# Nanobody mutations against a Streptomyces helix-turn-helix transcriptional regulator

Target sequence: MTTPAAPPADGLDRVAPRLRDMRRSRGLTLEAAAQRAGLSPAHLSRLETGHRQPSLPMLLALARIYGTTVGEVLGELPPEEQPVIRGGRTAPMNADGWTYHQVGASGRAMQALRVVVPYGAQGDLVRVHPGEEWLYVLSGRLRLALGDTVHEMGPGDSAHFDSLTPHRIAAAGPEGAELLFMHTLLQSPDLHPHV

Starting nanobody, numbered sequentially along the chain: EVQLVESGGGLVQAGGSLRLSCAASGFTVSTNAMTWYRQAPGKEREWVAAILASGTTNYADSVKGRFTISRDNSKNTVYLQMNSLKPEDTAVYYCNVFLRNRGGKFEDYWGQGTQVTVSS

The predicted pose of the binder on its target:
């Protein structure tokens, strides 16, 4: 790879064509991918043309559907062969005003991010998907909606829940919130044969 | 035992600069989000700037490009550098931290404030 095509810290311009390429490489129509992601075809089209930036829930959903990671969708360079990721060496990735730092290795079943959630961000889409979510508040104030319950969280608080529970996160104060966020990739239930 | 003491306010002409300080005790500045708010006469207290534990900074739109929040972890102190001051910046400025209290609930702690007055 001699072409220095790695996106800079403002590589959000590259997310849209990457999403389109990932969809097309899986042989998915816009309608089929949108249906699986819980989006309208128009919404997915705007994401693929760069007229709209993806939220964290959309990134998670699309990465799961395309069999990839949030880091790869955001344009992280792929080598993930090292077990130790040095904190000063990764560039932040930005989407929809949120800042992401990959803190776990790409290509693993468990994905880990350090996330900065700005105050006043667009309302997140409430969604349900297979897997587990874990988060830990590093600083600031976080509001976590799980089903019908809203939890206010501060530094040192954590949450662990089934991704099938409808959930949404947002900053609860004007300072924003910083958190560690981990999730599992989509896994199909192990269907045993009919006997 | 949590204390926040603001200083550095005063009277300044429009276009001038001031640096506010917030000396903290009873907790560690570097591991918490630290925030500046302000309150003008007859108005609600409004958020101005924040520095997260990571060092990430955030600003209200009305002060972006003019104000800079920073900290000195060795002095356990947060600063607000205010440049290009306008009469609308006139307010009492407060330092804030959101911490778990003795009962395990999170609570906002405030300093006493420092007056900034910008004359036209």
């Amino acid at each position: 790879m001699t072409t220095p095509a790695a996106p800079p810290a403002d590589g959000l311009d590259r997310v849209a064509p990457r999403l389109r390429d990932m969809r097309r490489s899986r042989g998915l129509t816009l309608e089929a991918a949108a249906q699986r992601a819980g989006l309208s075809p128009a919404h997915l089209s705007r994401l693929e043309t760069g007229h709209r930036q993806p939220s964290l829930p959309m990134l998670l959903a699309l990465a799961r559907i395309y069999g990839t990671t949030v880091g790869e969708v955001l344009g992280e360079l792929p080598p993930e062969e090292q077990p130790v990721i040095r904190g000063g060496r990764t560039a932040p990735m930005n989407a929809d005003g949120w800042t992401y730092h990959q803190v776990g290795a790409s290509g693993r079943a468990m994905q880990a991010l350090r996330v900065v959630v700005p105050y006043g961000a667009q309302g997140d889409l409430v969604r349900v998907h297979p897997g587990e979510e874990w988060l830990y508040v590093l600083s600031g104030r976080l509001r976590l909606a799980l089903g019908d319950t809203v939890h206010e969280m501060g530094p040192g608080d954590s949450a662990h829940f089934d991704s099938l529970t409808p959930h949404r996160i947002a900053a609860a104060g004007p300072e924003g919130a910083e958190l560690l966020f981990m999730h599992t990739l989509l896994q199909s239930p192990d269907l045993h044969p009919h006997v | 035992e949590v204390q926040l003491v603001e200083s550095g306010g005063g009277l300044v002409q429009a276009g001038g600069s001031l640096r506010l300080s917030c000396a903290a005790s009873g907790f560690t500045v570097s591991t918490n989000a630290m925030t500046w708010y302000r309150q003008a006469p007859g108005k609600e207290r409004e958020w101005v700037a924040a520095i997260l534990a990571s060092g990430t900074t955030n600003y209200a739109d009305s002060v972006k490009g003019r104000f800079t929040i920073s900290r000195d972890n060795s002095k356990n102190t947060v600063y607000l550098q205010m440049n290009s001051l306008k009469p609308e910046d006139t307010a009492v400025y407060y330092c804030n931290v959101f911490l778990r209290n003795r009962g395990g609930k999170f609570e906002d702690y405030w300093g006493q404030g420092t007056q900034v007055t910008v004359s036209s």

All structures and binding effects here are computed predictions, not measurements.

## Candidate 1: L52→Y and D108→N

Q: If we introduce L52→Y and D108→N into the starting nanobody, should we expect improvement?

A: No, expect a decline. In the parent, CDR2 residue L52 rests against target S139, and CDR3 residue D108 forms a salt bridge with target R141. Neutral asparagine cannot keep that charge pairing, and tyrosine needs more room than leucine. The candidate has no reliable docking position, so either explanation is only an inference.

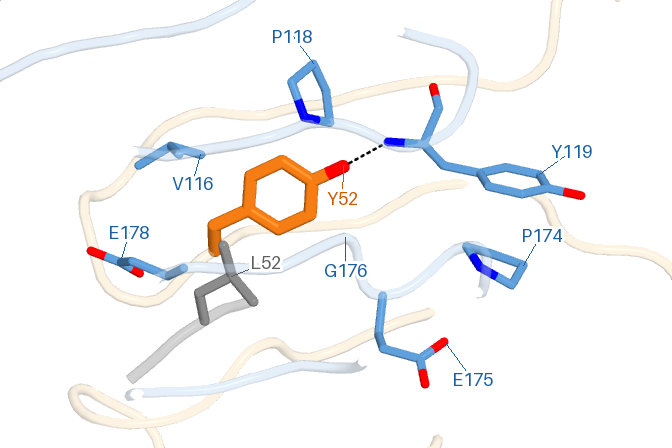
L52→Y near target P174, E175 and E178, with the old side chain gray, the new one orange and target residues blue. Each close-up shows one of several predicted models, with close polar atoms joined by dashes; the description keeps to bonds found in a majority of the models.

## Candidate 2: L52→F and S54→K

Q: What do L52→F and S54→K do to predicted affinity?

A: They lower it. The parent's S54, in CDR2, hydrogen-bonds to target E178 through both backbone and side chain. Lysine might seem a natural partner for glutamate, but alongside the bulkier F52 it yields no dependable model of the complex.

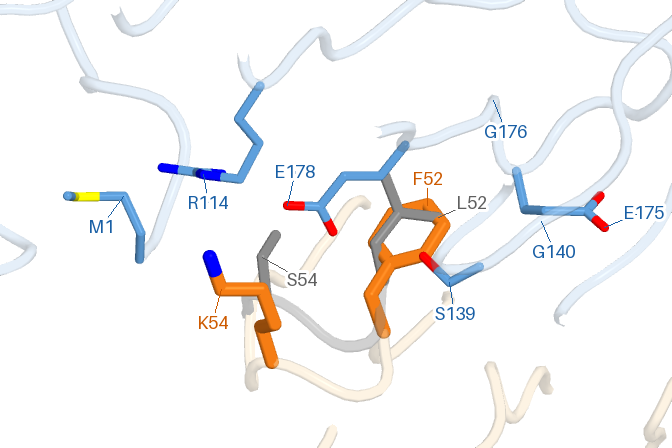
L52→F and S54→K near target R114, S139, E175 and E178.

## Candidate 3: S54→R and N58→I

Q: Are S54→R and N58→I together positive, negative or null for predicted affinity?

A: Negative, most likely. Isoleucine cannot make the side-chain hydrogen bond from CDR2 residue N58 to the target's E175 backbone, and arginine brings positive charge near target R114 as well as E178. Placement is too uncertain to confirm either effect.

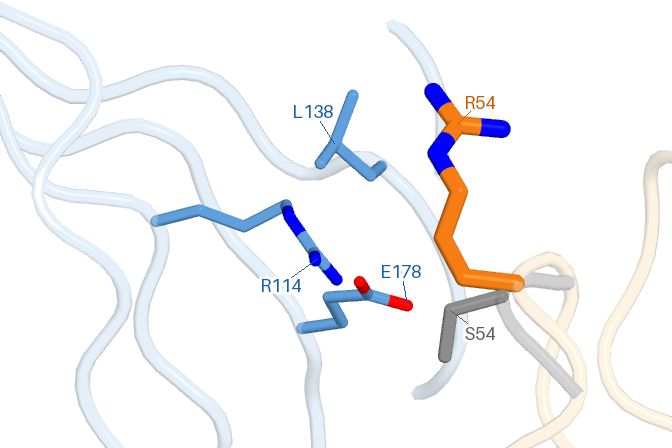
S54→R, overlaid on the parent's pose, near target R114, L138 and E178.

## Candidate 4: L52→K and F106→D

Q: L52→K and F106→D would impair recognition of the target. True?

A: True, as predicted. Both mutations put charge where the parent uses nonpolar packing: L52 on target S139, and CDR3 residue F106 on target G154 and P155. Aspartate might also repel nearby target D157, though no trustworthy pose emerges to show it.

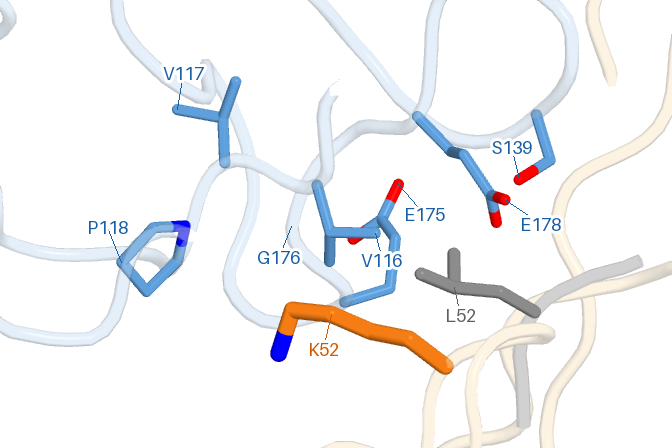
L52→K near target V116, S139, E175 and E178.

## Candidate 5: A53→G and R100→F

Q: Should we expect A53→G with R100→F to improve the binder?

A: No, a decline is expected, and the docking is unresolved. Phenylalanine cannot replace the salt bridge from CDR3 residue R100 to target D157. Glycine may also loosen CDR2, where the A53 backbone hydrogen-bonds to target S139.

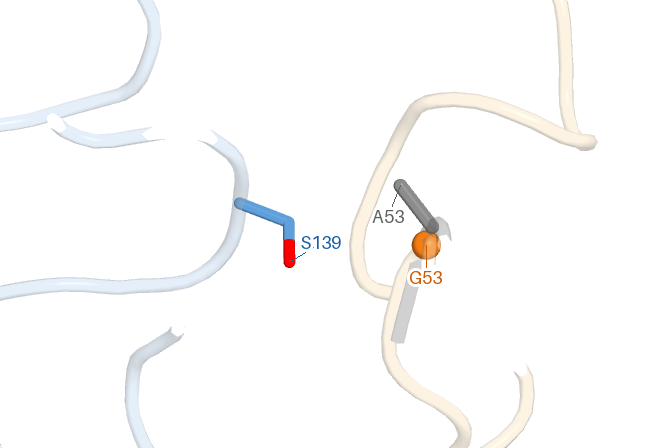
A53→G beside target S139.

## Candidate 6: N58→S

Q: What does N58→S do to predicted affinity?

A: It raises it greatly. Asparagine's hydrogen bond to the target's E175 backbone disappears, and serine only grazes target P174 and E175. These contacts do not explain the gain; perhaps a smaller side chain lets the binder settle more comfortably against this loop. This candidate becomes the parent.

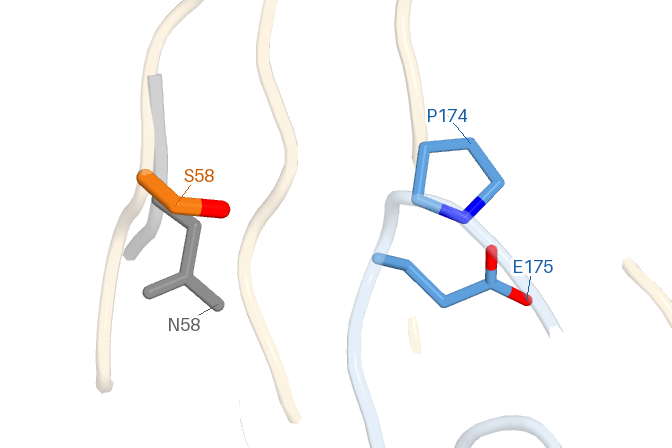
N58→S beside target P174 and E175.

## Candidate 7: N32→R and F106→L

Q: How should we rate N32→R with F106→L: positive, negative or null?

A: Negative, by prediction. In CDR1, N32 brushes target S139, and arginine adds only a faint touch on target P155. The parent's F106 covers target G154, P155 and D157, whereas leucine keeps just G154, suggesting that a flat ring suits this surface better. Binder A33 also loses its packing on target E175, and A53 its backbone bond to target S139.

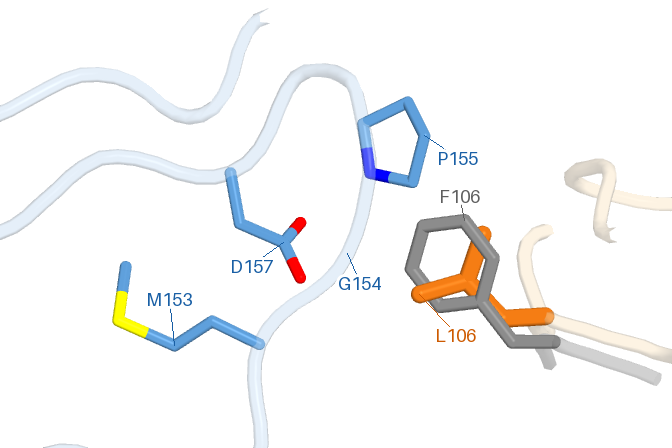
F106→L near target G154, P155 and D157.

## Candidate 8: N32→Y and T35→N

Q: Is it true that N32→Y and T35→N would impair recognition?

A: Not true; recognition is predicted to improve. Both CDR1 positions go from marginal contact to real packing. Y32 lies against target P155, a favorable kind of pairing between an aromatic ring and proline. N35 presses on target E175, which threonine only skims, and binder L52 now meets E175 too. The mutations share the credit, and both enter the new parent.

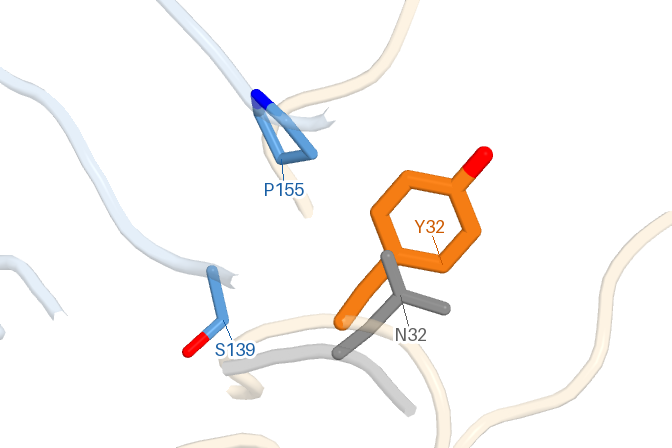
N32→Y near target S139 and P155.

## Candidate 9: S54→T and F106→Y

Q: If we introduce S54→T and F106→Y, should we expect a better binder?

A: No, expect a steep decline. T54 packs on target E178 and keeps a hydrogen bond to it, but loses serine's backbone bond. Y106 retains phenylalanine's packing and adds hydrogen bonds to target D157 and the backbone of G154 and P155. The richer contacts leave the drop unexplained, although branched threonine might strain CDR2.

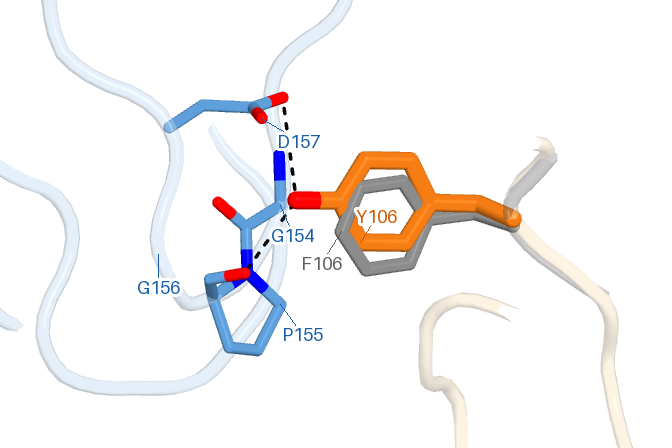
F106→Y beside target G154, P155, G156 and D157.

## Candidate 10: S54→G and F106→H

Q: How do S54→G and F106→H affect predicted affinity?

A: They raise it. Glycine keeps the backbone bond to target E178, suggesting that serine's hydroxyl is dispensable. Histidine gives up packing on target D157 but stays on G154 and P155, and its ring nitrogen allows a hydrogen bond to the P155 backbone. Binder F98, in CDR3, also gains packing on target P155. Neither mutation is isolated, and both carry forward into the new parent.

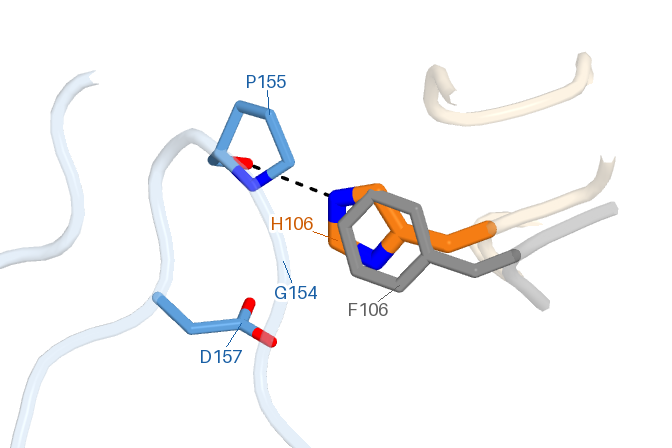
F106→H beside target G154, P155 and D157.

## Candidate 11: N35→E and L52→W

Q: Do N35→E and L52→W rate as positive, negative or null?

A: Strongly negative, according to the prediction. Both parent residues pack on target E175. Glutamate would set like charges together, and tryptophan could crowd the same spot. Both explanations are tentative, since the binder cannot be placed with confidence.

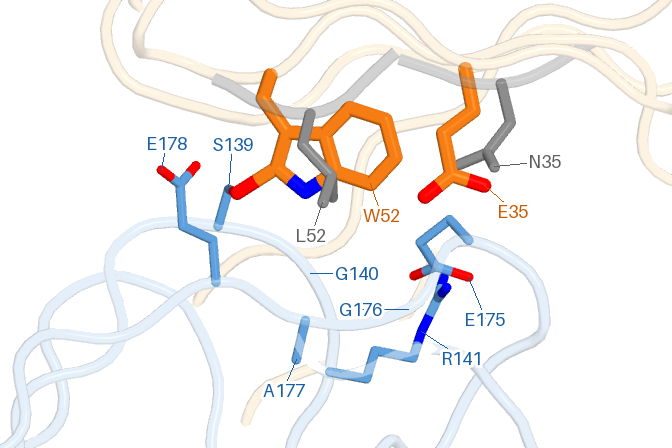
L52→W and N35→E near target S139, R141, E175 and E178.

## Candidate 12: A33→F and S58→T

Q: A33→F and S58→T would impair recognition. True?

A: True, severe impairment is predicted, with no settled pose. The parent's A33, in CDR1, fits against target E175, while S58 lightly touches target P174 and E175. A phenyl ring may not fit in alanine's space, and threonine adds a branch where shrinking the side chain helped.

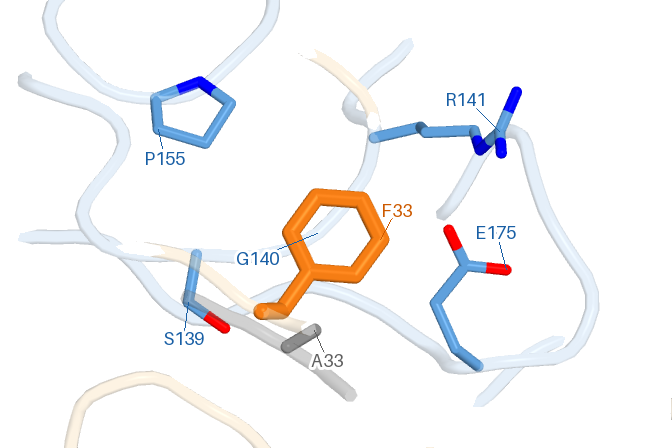
A33→F near target S139, R141, P155 and E175.

## Candidate 13: A53→H and S58→I

Q: Should we expect improvement from A53→H and S58→I?

A: No, expect a large decline. H53 keeps the backbone bond to target S139, adds one to E178, and packs on target L138 and E178. However, I58 retains only a slight touch on target E175, and binder A33 loses its packing there. The added bulk may shift the binder away from that loop.

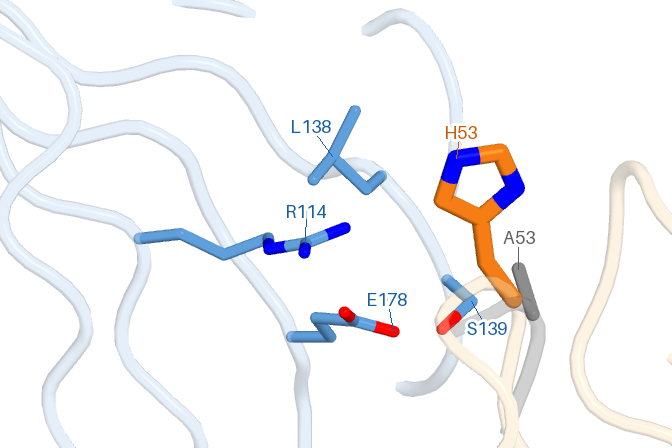
A53→H near target R114, L138, S139 and E178.

## Candidate 14: L52→Y and H106→G

Q: What do L52→Y and H106→G do to predicted affinity?

A: They lower it sharply, leaving no credible pose. Glycine removes the ring that covers target G154 and P155 and hydrogen-bonds to the P155 backbone. Tyrosine enlarges a side chain already resting on target E175. Either could be responsible.

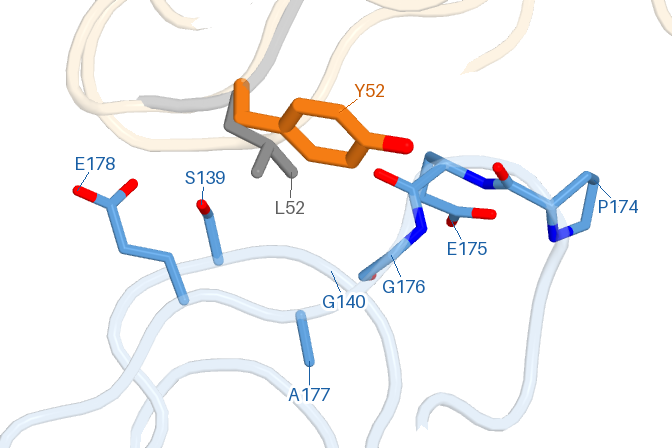
L52→Y, overlaid on the parent's pose, near target S139, P174, E175 and E178.

## Candidate 15: Y32→K and A33→N

Q: Is Y32→K with A33→N positive, negative or null for predicted affinity?

A: Very negative, most likely. Tyrosine's packing on target P155 vanishes, and lysine finds no lasting partner. N33 trades alanine's contact with target E175 for packing on S139 and a bond to the G140 backbone. Binder L52 gains contact with target S139, but N35 leaves target E175, and A53 and G54 lose their backbone bonds to the target. The new contacts apparently cannot repay these losses.

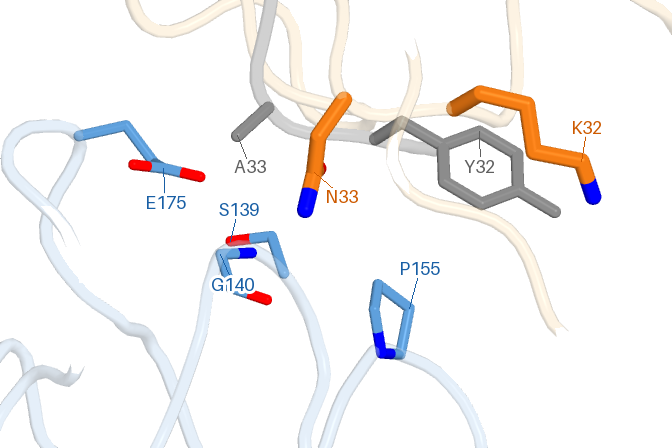
A33→N and Y32→K near target S139, G140, P155 and E175.

## Candidate 16: N35→T and H106→S

Q: Would N35→T and H106→S impair recognition?

A: Yes, impairment is predicted. Restoring threonine reduces the packing on target E175 to a graze, and binder L52 loses that contact too. Serine hardly reaches target G154 and P155 and lacks histidine's hydrogen bond. Being polar seems insufficient at either position without the right reach.

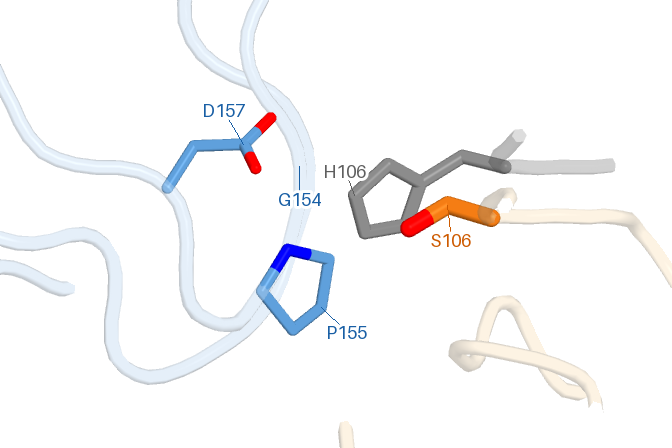
H106→S near target G154, P155 and D157.

## Candidate 17: Y32→M and G54→Y

Q: If we introduce Y32→M and G54→Y, should we expect the binder to improve?

A: No, expect no meaningful change. Methionine packs on target P155 as tyrosine does. Y54 keeps the backbone bond to target E178 and adds packing on R114, L138 and E178. Binder L52 gains packing on target E178, and A53 a backbone bond to it. The extra contacts bring no net predicted gain, so the parent stays.

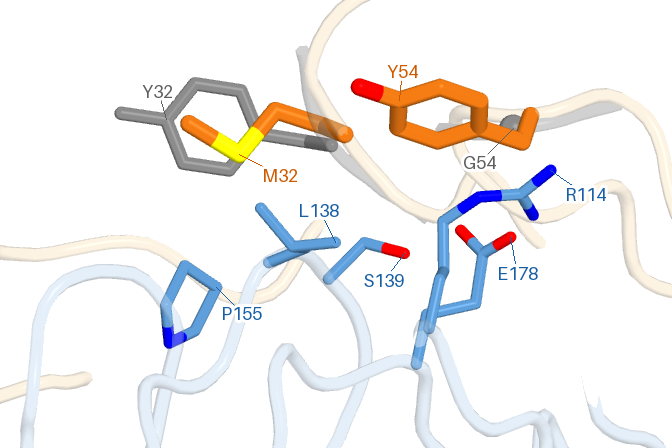
G54→Y and Y32→M near target R114, L138, S139, P155 and E178.

## The resulting design

Candidate 10 is the best overall, carrying N32→Y, T35→N, S54→G, N58→S and F106→H. Its modelled interface is confident, and it is predicted to bind far better than the starting nanobody.

Final sequence: EVQLVESGGGLVQAGGSLRLSCAASGFTVSTYAMNWYRQAPGKEREWVAAILAGGTTSYADSVKGRFTISRDNSKNTVYLQMNSLKPEDTAVYYCNVFLRNRGGKHEDYWGQGTQVTVSS

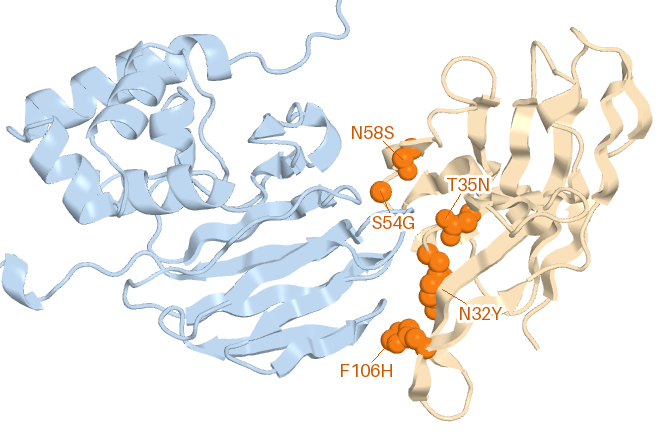
The final complex, with the target pale blue, the binder pale orange and side chains that differ from the start as orange spheres.

## What this target wants from a binder

The predictions favor a close fit around target P174 and E175, with framework W47 on the proline and binder A33, N35, A50 and L52 on the glutamate. Small serine at binder position 58 is the only individually demonstrated predicted gain. Other preferences are inferred from paired mutations.

Target P155 appears to want broad packing from binder F98, a tyrosine or methionine at 32, and a ring at 106, where histidine also supplies a hydrogen bond. The favored design keeps salt bridges from binder R100 to target D157 and from binder D108 to target R141. It also keeps backbone bonds from binder 53 and 54 to target S139 and E178. Glycine suffices at 54, although tyrosine can be accommodated.

The predictions discourage larger residues at binder 33 and 52, branched ones at 58, positive charge at 32, 52 or 54, and negative charge at 35 or 106. They also disfavor losing the ring at 106. Added contacts alone are a poor guide, as the candidates carrying Y106 and H53 show.